Biochemist: The target is an XRE family DNA-binding transcriptional regulator from an unclassified Prevotella, possibly just one domain of it: MTDRDETRRRIGLRIAEIRAARKISQTQLAGLTGIKQGNISRIELGRYSVGLDTLETIARALGCTVDFVEAGE

The starting antibody Fv is: VH: EVQLVESGGGLIQPGGSLRLSCSASEFTSRIPLYTWVRQAPGKGLEWVSIIQLSGNARYADSVKGRFSISRDDSRNTLYLQMNSLRAEDTAVYYCARLVFTFSISNSLHAYLIWGQGTMVTVSS VL: QSALTQPPSASGSPGQSVTISCTGTRSDIEDLAHLSWYQQHPGKAPKLIISEVSNRPSGVPARFSGSKSGNRASLTVSGLQTEDEADYYCSSLDLSTITIVFGTGTKVTVL

The two are predicted to dock like this:
């Protein structure tokens, strides 16, 4: 039993935090990425499972990369 | 230090089609948006089209429905397909990158880096 | 009419200062968001001189400076030199709409 809802909510929150820290509105992120603002809102709220290509596009707009973080030792 | 090189300009009759290319010599870690800007002889700069990070495109009203922007990331190349050309499309066409950086204060800075331009002449 | 208005020309003798204005005349442009200045010599592509109102990139001479007040931005070239003879364009970018607007252009002549 994998709680994919927890991961989706965590990543969405992280996107919103980085965006806000960079003083970028959801509408500006929509303009940069070409993703509709409503979908950015749903992604940030964890209400939408984002595909890898979409996640990479958002990461590029925020000056980030997408990678794996190894679990603790 | 990234260079943008346009090609594909030339003389074409009204109603004709032409495809412009723009090659980037090196990608940076910065996140660029690619755009086309044109300048008619003796006139100012006019924005034409931009391709967003997702691959979605936007166009100036004067070219909407006639021009199509695209990119091939594997070849570091931007394209402008120009159809139904008119005399008023005569211009130098510049490829440009809209570069985004984040300052120390984490504020978004944005500016353009330009290619050398390629001339398009639409004339009978 | 263009949403960013510049004087068509400006001139000065070597060593003098020249100031070029850029005025936002439309309500969606008057904030002059991400205001930049580009220099264009005859037959050449535009080159970035100032970004974000007053930021001077590496390699741009210190005699170039920029400022903004309300809906008006200014580019000042102090200690004018003959190579400064060129056309100068301001530009504004609205990131929400991805709209790029250029000023009408100013030809600077060095006497």
């Amino acid at each position: 039993m994998t709680d994919r809802d927890e991961t989706r909510r965590r990543i969405g929150l992280r996107i919103a935090e980085i965006r806000a820290a960079r003083k970028i509105s959801q509408t500006q992120l929509a303009g940069l990425t070409g993703i509709k603002q409503g979908n950015i809102s749903r992604i940030e709220l964890g209400r939408y499972s984002v595909g890898l290509d979409t996640l990479e596009t958002i990461a590029r707009a925020l000056g980030c990369t997408v990678d794996f973080v190894e679990a603790g030792e | 230090e990234v260079q943008l090189v346009e090609s594909g300009g030339g003389l074409i009759q009204p109603g004709g089609s032409l495809r412009l290319s723009c090659s980037a010599s090196e990608f940076t870690s910065r996140i660029p948006l690619y755009t086309w800007v044109r300048q008619a002889p003796g006139k100012g700069l006019e924005w034409v089209s931009i391709i967003q990070l997702s691959g979605n495109a936007r166009y100036a009203d004067s070219v909407k429905g006639r021009f199509s922007i695209s990119r091939d990331d594997s070849r570091n190349t931007l394209y402008l397909q120009m159809n139904s050309l008119r005399a008023e499309d005569t211009a130098v066409y510049y490829c440009a990158r809209l570069v985004f950086t984040f300052s120390i204060s984490n504020s978004l800075h944005a500016y353009l880096i330009w290619g050398q331009g390629t001339m398009v002449t639409v004339s009978s | 009419q263009s949403a960013l208005t510049q004087p068509p020309s400006a001139s000065g003798s070597p060593g003098q200062s020249v100031t070029i204005s850029c005025t936002g005349t439309r309500s969606d442009i008057e904030d002059l968001a991400h205001l930049s200045w580009y220099q264009q010599h005859p037959g050449k592509a535009p080159k970035l001189i100032i970004s974000e109102v007053s930021n001077r990139p590496s390699g741009v001479p210190a005699r170039f400076s920029g400022s903004k007040s309300g809906n008006r931005a200014s580019l000042t070239v102090s200690g004018l030199q003959t190579e400064d003879e060129a056309d100068y364009y301001c530009s504004s970018l609205d990131l929400s709409t991805i709209t790029i607007v250029f000023g009408t252009g100013t030809k600077v002549t060095v006497l």

Structural biologist: The structures and binding effects here are all model predictions, and experiments might show something different.

Biochemist: Numbering each chain sequentially, what happens with heavy-chain Leu53 to Val and Asn106 to Ser?

Structural biologist: Leu53, in CDR-H2, makes a backbone hydrogen bond with target Leu32 and packs against Leu32, Arg60 and Ala61. Asn106, in CDR-H3, hydrogen-bonds to target Arg22 and the Ala21 backbone. The pair is expected to reduce affinity, so the starting design remains the reference. No reliable pose emerges, but both shorter side chains may fall short of their partners.

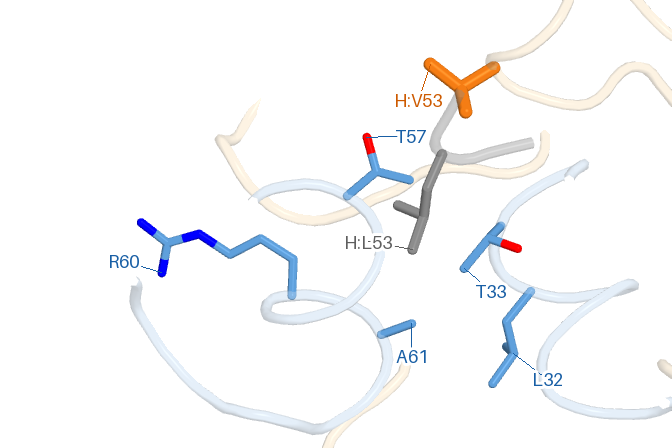
Heavy-chain Leu53 to Val near target Leu32, Arg60 and Ala61, with the old side chain gray, the new one orange and target residues blue. Each close-up shows one of several predicted models, with close polar atoms joined by dashes; the description keeps to bonds found in a majority of the models.

Biochemist: What about heavy-chain Ile31 to Val with Phe102 to Leu?

Structural biologist: Ile31 rests on target Arg60, and Phe102 on Arg22, Ile24 and Leu62. Reduced affinity is expected. The placement is uncertain, though leucine may cover that largely nonpolar patch less well than a ring.

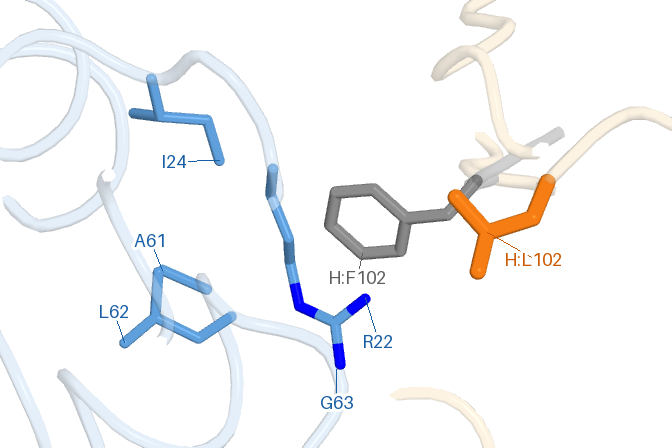
Heavy-chain Phe102 to Leu, overlaid on the reference pose, with target Arg22, Ile24 and Leu62.

Biochemist: And heavy-chain Ser54 to Asn and Asn106 to Gly, plus light-chain Ile98 to Arg?

Structural biologist: Ser54 hydrogen-bonds to the target's Thr33 backbone, Asn106 holds Ala21 and Arg22, and Ile98 lies against Gly31. This design is expected to reduce affinity. Without a dependable pose, I can only suggest that removing Asn106's amide or putting a charge against Gly31 is costly.

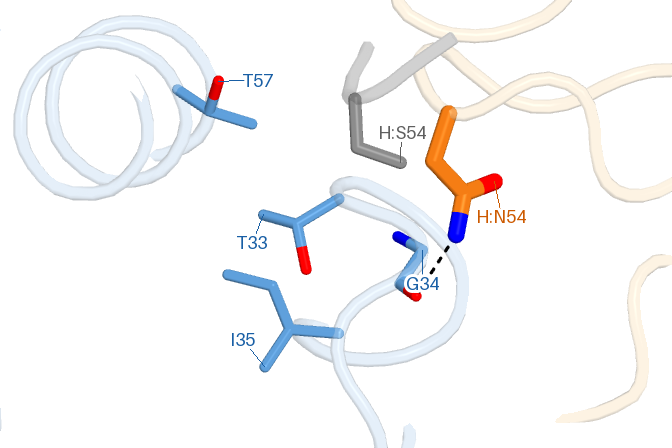
Heavy-chain Ser54 to Asn beside target Thr33 and Gly34.

Biochemist: Suppose heavy-chain Ser54 to Asn comes with Arg30 to Tyr and Tyr34 to Asp instead?

Structural biologist: Ser54 has its Thr33 bonds, while Arg30 and Tyr34, in CDR-H1, have no stable target contact. The combination is expected to enhance affinity and becomes the reference. Asn54 bonds to the backbone of both target Thr33 and Gly34 and packs against them, while heavy-chain Asn56 loses its Gly34 bond. An amide plausibly suits this exposed loop backbone. Tyr30 and Asp34 make no lasting contact, but could contribute indirectly.

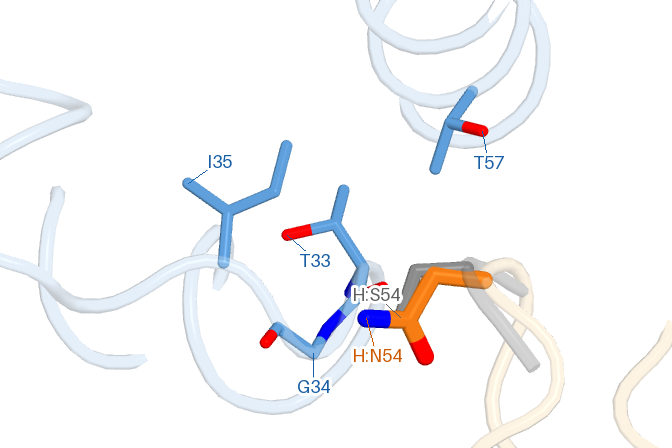
Heavy-chain Ser54 to Asn with target Thr33, Gly34 and Ile35.

Biochemist: From there, how do heavy-chain Leu53 to Arg, Ser107 to Glu and light-chain Ser96 to Asn fare?

Structural biologist: Leu53 sits on target Leu32, Arg60 and Ala61. Ser107 grazes Lys23, and Ser96 brushes Thr27, Gln28 and Gly31. Together they are expected to reduce affinity sharply. The pose is unresolved, but arginine would bring a positive charge into a nonpolar contact beside Arg60.

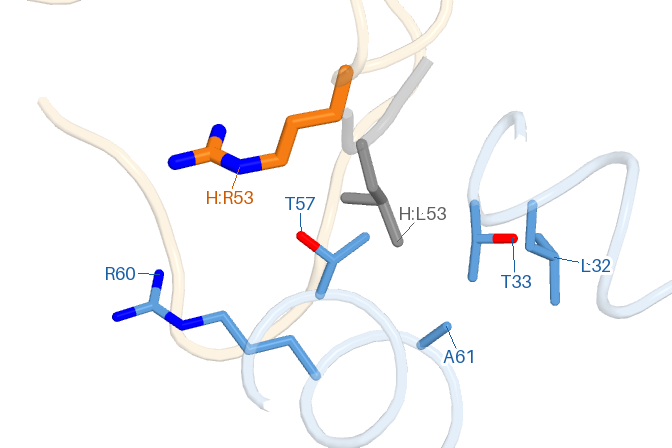
Heavy-chain Leu53 to Arg near target Leu32, Arg60 and Ala61.

Biochemist: What of heavy-chain Tyr30 to Trp, Pro32 to Arg and Leu33 to Phe?

Structural biologist: Of these, only Leu33 steadily touches the target, at Leu32. A large reduction in affinity is expected, with no trustworthy pose. Replacing proline and enlarging its neighbours might reshape CDR-H1.

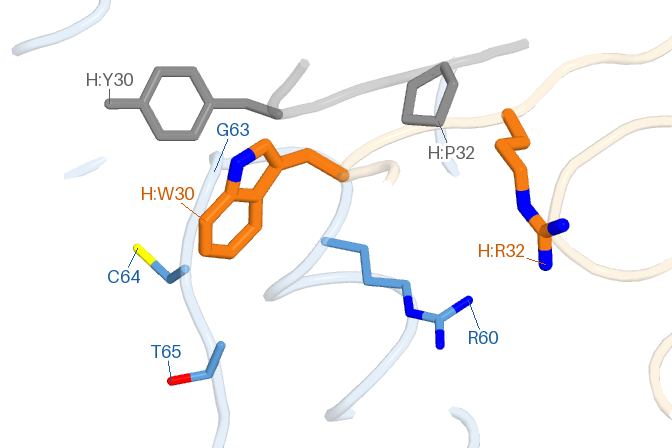
Heavy-chain Tyr30 to Trp and Pro32 to Arg, with target Arg60, Gly63 and Cys64.

Biochemist: How about heavy-chain Gln52 to Asn and Asn54 to Thr, with light-chain Ala33 to Asp?

Structural biologist: Gln52 bonds to the target's Gly31 backbone and packs on Gly34, Asn54 grips Thr33 and Gly34, and Ala33 has no regular partner. These changes are expected to reduce affinity greatly. The complex is too uncertain to read, but a shorter residue at 52 and a branched one at 54 could miss those backbone bonds.

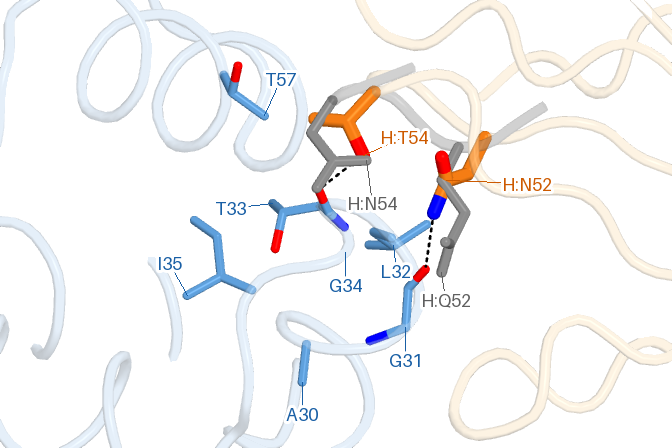
Heavy-chain Asn54 to Thr and Gln52 to Asn beside target Gly31, Thr33 and Gly34.

Biochemist: And heavy-chain Asn56 to Ser with light-chain Ile98 to Met?

Structural biologist: Asn56 now only skims target Gly34, and Ile98, in CDR-L3, packs on Gly31. This pair is expected to enhance affinity substantially, making it the new reference. Ser56 still skims Gly34, while Met98 reaches both Gly31 and Leu32, perhaps because it is long and flexible. The heavy chain also resettles: Tyr30 meets target Arg60, Phe100 trades Leu32 for Ala61, and Phe102 gains Ala61 as Ile31 leaves it. Heavy-chain Arg71 is also no longer near the like-charged Arg60. Either change could be responsible.

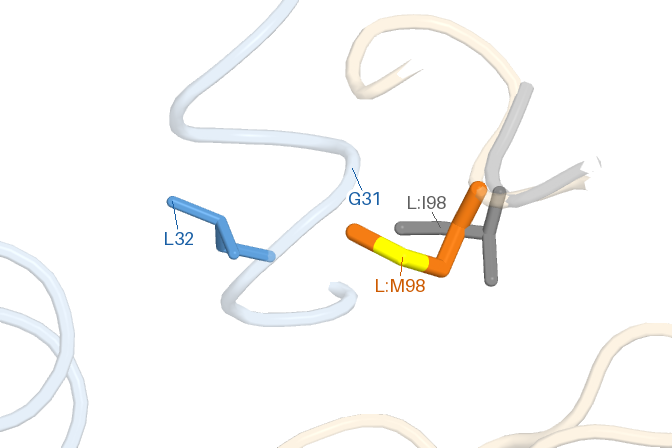
Light-chain Ile98 to Met against target Gly31 and Leu32.

Biochemist: What follows from heavy-chain Ile31 to Val with light-chain Leu95 to Tyr and Ser96 to Leu?

Structural biologist: Ile31 hardly touches target Arg60, Leu95 packs on Gln28 and Leu32, and Ser96 lightly meets the stretch around Thr27. The expected effect is reduced affinity. Val31 packs on Arg60 and Ala61, Leu96 on Thr27, and light-chain His34 bonds to Gln28. However, Tyr95 loses Leu32, heavy-chain Tyr30 leaves Arg60, and Phe100 and Phe102 leave Ala61. Those losses may outweigh the gains.

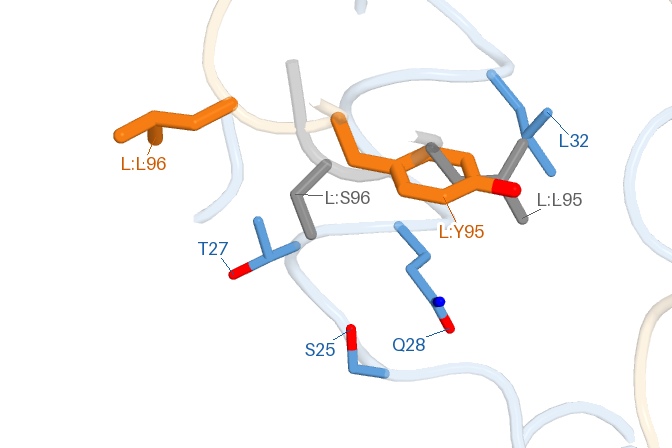
Light-chain Leu95 to Tyr and Ser96 to Leu near target Thr27, Gln28 and Leu32.

Biochemist: What if heavy-chain Ile31 to Val accompanies Leu108 to Phe and His109 to Leu?

Structural biologist: Ile31 grazes target Arg60, Leu108 just reaches Ile24 and Leu32, and His109 has no persistent contact. Here affinity is expected to be enhanced, and this becomes the reference. Phe108 packs against Ile24 and Leu32, while Val31 and Leu109 add no contacts and heavy-chain Phe102 loses Ala61. The larger ring probably fills that hydrophobic patch better, though it is not tested alone.

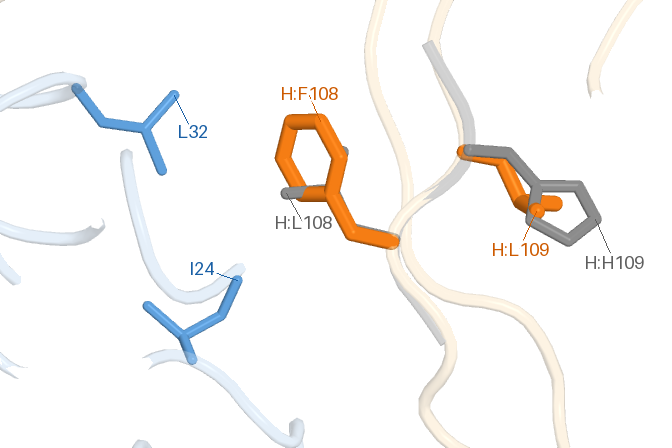
Heavy-chain Leu108 to Phe and His109 to Leu, with target Ile24 and Leu32.

Biochemist: How does it take heavy-chain Ser56 to Ile with light-chain Leu95 to Glu and Ser96 to Asp?

Structural biologist: Ser56 skims target Gly34, Leu95 covers Gln28 and Leu32, and Ser96 brushes Thr27, Gln28 and Gly31. The design is expected to reduce affinity steeply. No convincing pose is found, but adjacent acids could be costly to bury near Leu32.

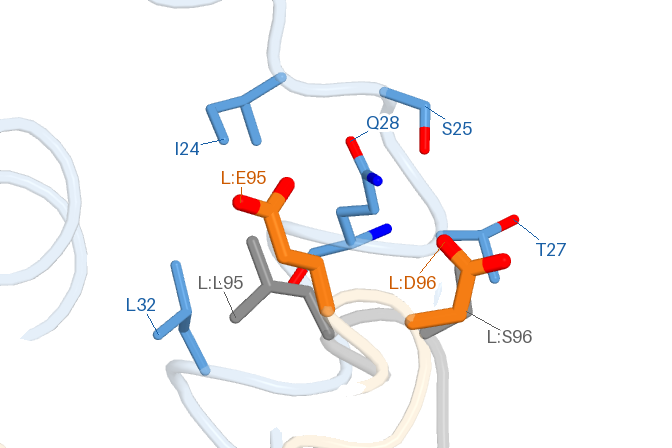
Light-chain Leu95 to Glu and Ser96 to Asp, overlaid on the reference pose, near target Thr27, Gln28 and Leu32.

Biochemist: And heavy-chain Leu53 to Val and Asn106 to Gly, with light-chain Leu95 to Tyr?

Structural biologist: Leu53 holds target Leu32, Arg60 and Ala61, Asn106 packs on Ala21 and bonds to Arg22, and Leu95 contacts Gln28 and Leu32. Expect much reduced affinity. Val53 packs only on Thr33, heavy-chain Asn54 loses its backbone pairing with Thr33, and Gly106 scarcely touches the target. Tyr95 adds Thr27 and heavy-chain Phe108 gains a backbone bond to Arg22, but these apparently cannot offset the loosening of both heavy-chain loops.

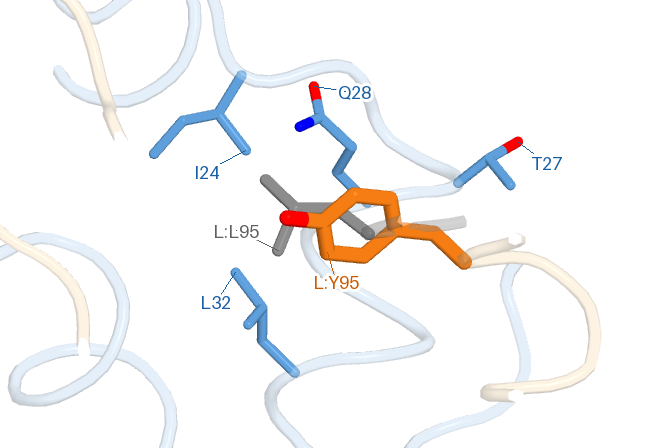
Light-chain Leu95 to Tyr with target Thr27, Gln28 and Leu32.

Biochemist: What about heavy-chain Leu53 to Met and Asn54 to Gln, plus light-chain Ser96 to Leu?

Structural biologist: Leu53 and Asn54 pair with the backbone of target Leu32 and Thr33, while Ser96 lightly touches Thr27. This set is expected to reduce affinity considerably. Met53 keeps packing on Leu32 and Arg60 but loses the backbone bond and Ala61. Gln54 still pairs with Thr33 but leaves Gly34 for Ile35, Thr54 and Thr57. Leu96 packs on Thr27, and light-chain Met98 loses Leu32. The longer side chains seem to displace CDR-H2.

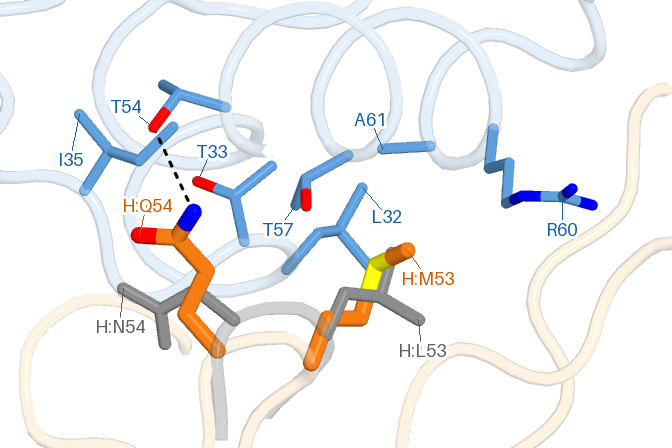
Heavy-chain Asn54 to Gln and Leu53 to Met among target Leu32, Thr33, Thr54 and Thr57.

Biochemist: Then heavy-chain Leu53 to Val and Phe102 to Tyr, with light-chain Leu95 to Ile?

Structural biologist: Leu53 has its Leu32, Arg60 and Ala61 contacts, Phe102 lies on target Arg22, Ile24, Leu62 and Gly63, and Leu95 on Gln28 and Leu32. A major reduction in affinity is expected. Ile95 keeps the same partners, and Tyr102 gains a bond to the Ala61 backbone but loses Ile24. Val53 touches only Thr57, so losing leucine's packing and backbone bond is again a likely cost.

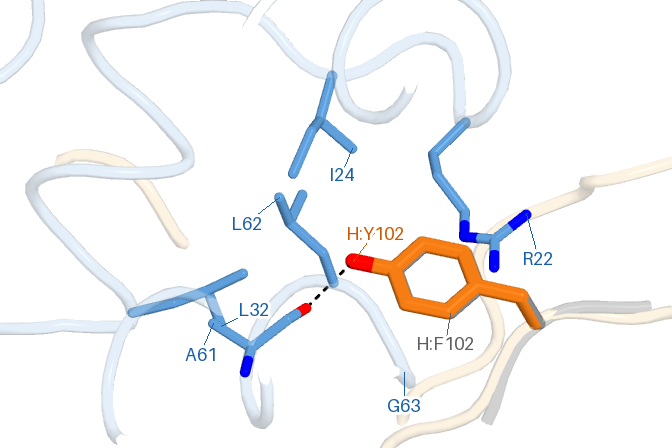
Heavy-chain Phe102 to Tyr with target Arg22, Ile24, Ala61 and Leu62.

Biochemist: How do heavy-chain Tyr30 to Gly, Val31 to Lys and Phe100 to Leu compare?

Structural biologist: Tyr30 packs on target Arg60, Val31 grazes it, and Phe100 covers Arg60 and Ala61. They are expected to reduce affinity markedly. Gly30 and Lys31 barely reach Arg60, and Leu100 packs on Leu32 instead. Arg60 thus loses its aromatic cover and has a positive neighbour, both plausibly unfavorable.

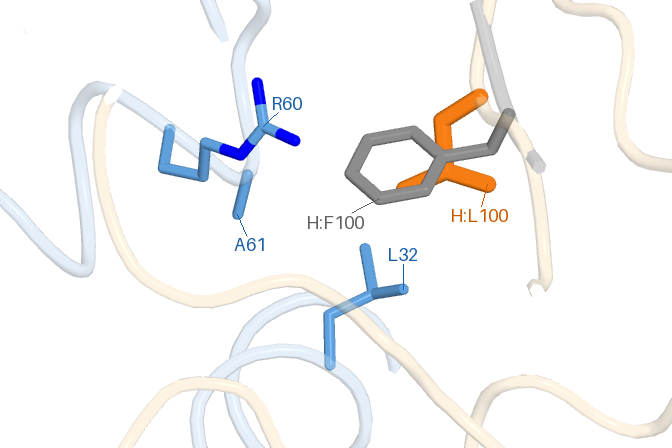
Heavy-chain Phe100 to Leu near target Leu32, Arg60 and Ala61.

Biochemist: And heavy-chain Leu33 to Val, Asn54 to Val and Ser56 to Asn?

Structural biologist: Leu33 brushes target Leu32, Asn54 bonds to Thr33 and Gly34, and Ser56 skims Gly34. Affinity is expected to be strongly reduced. Val33 still brushes Leu32 and Asn56 bonds to Gly34, but Val54 packs without hydrogen bonds, and heavy-chain Leu53 loses its backbone bond to Leu32. Packing alone apparently cannot hold this loop in place.

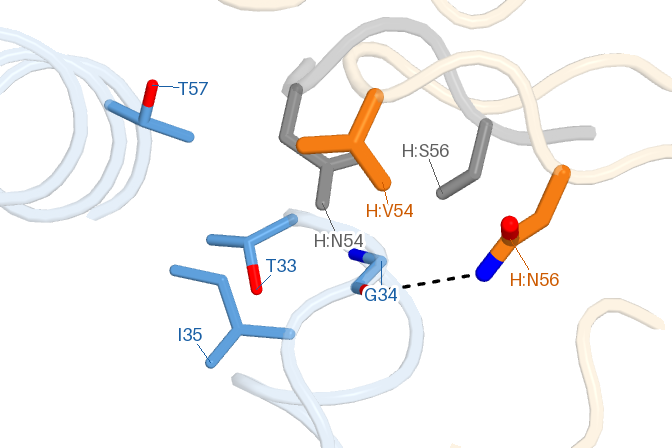
Heavy-chain Asn54 to Val and Ser56 to Asn beside target Thr33 and Gly34.

Biochemist: What happens with heavy-chain Asn106 to Ser and light-chain Ser96 to Asp?

Structural biologist: Asn106 packs on target Ala21 and Arg22 and bonds to Arg22, while Ser96 lightly touches Thr27, Gln28 and Gly31. The pair is expected to reduce affinity by a wide margin. Ser106 only grazes Arg22 and Lys23, and Asp96 packs on Thr27. Heavy-chain Phe108 and light-chain Met98 both leave target Leu32, though heavy-chain Leu33 and Phe100 move onto it. Losing the Arg22 bond may let the interface shift.

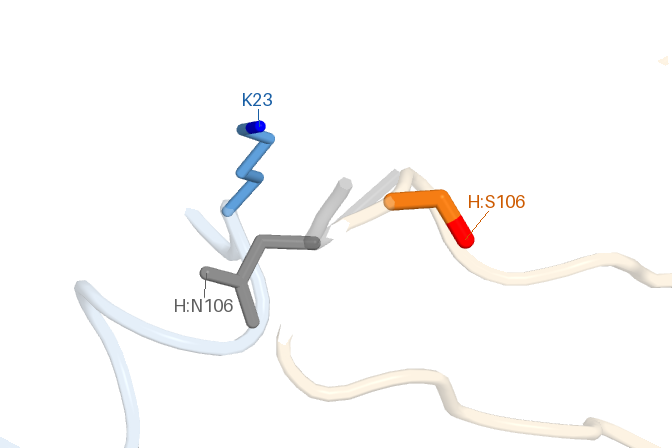
Heavy-chain Asn106 to Ser near target Lys23, with the old binder overlaid on the new pose.

Biochemist: Which design comes out best overall?

Structural biologist: The one carrying heavy-chain Tyr30, Val31, Asp34, Asn54, Ser56, Phe108 and Leu109 with light-chain Met98. It has a confidently predicted interface and is expected to enhance affinity greatly over the start.

Its sequence is: VH: EVQLVESGGGLIQPGGSLRLSCSASEFTSYVPLDTWVRQAPGKGLEWVSIIQLNGSARYADSVKGRFSISRDDSRNTLYLQMNSLRAEDTAVYYCARLVFTFSISNSFLAYLIWGQGTMVTVSS VL: QSALTQPPSASGSPGQSVTISCTGTRSDIEDLAHLSWYQQHPGKAPKLIISEVSNRPSGVPARFSGSKSGNRASLTVSGLQTEDEADYYCSSLDLSTMTIVFGTGTKVTVL

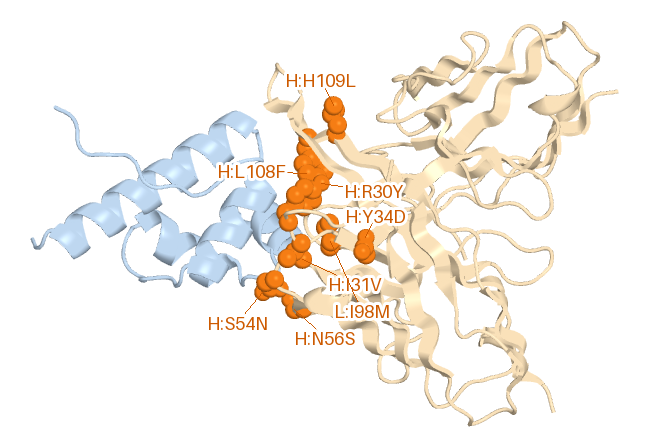
The whole final complex, target pale blue and binder pale orange, with side chains that differ from the start as orange spheres.

Biochemist: So what does this target want from a binder?

Structural biologist: The predictions favor hydrogen bonds to the target backbone from Gly31 to Gly34, made by heavy-chain Gln52, Leu53 and Asn54. Around target Leu32 they favor nonpolar side chains: heavy-chain Leu53 and Phe108, and light-chain Leu95 and Met98. Aromatic rings suit the neighbouring surfaces, with heavy-chain Tyr30 and Phe100 on target Arg60 and Phe102 on Arg22, Ile24 and Leu62. Heavy-chain Asn106 supplies an amide for target Arg22, and the Ser105 backbone bonds to Lys23.

They disfavor replacing heavy-chain Leu53 or Asn54, shortening Asn106, placing positive charge near target Arg60, and putting charged residues at light-chain 95, 96 or 98. Since every design combines changes, these preferences remain inferences, best supported at heavy-chain 53 and 106, where different replacements repeatedly accompany weaker predicted binding.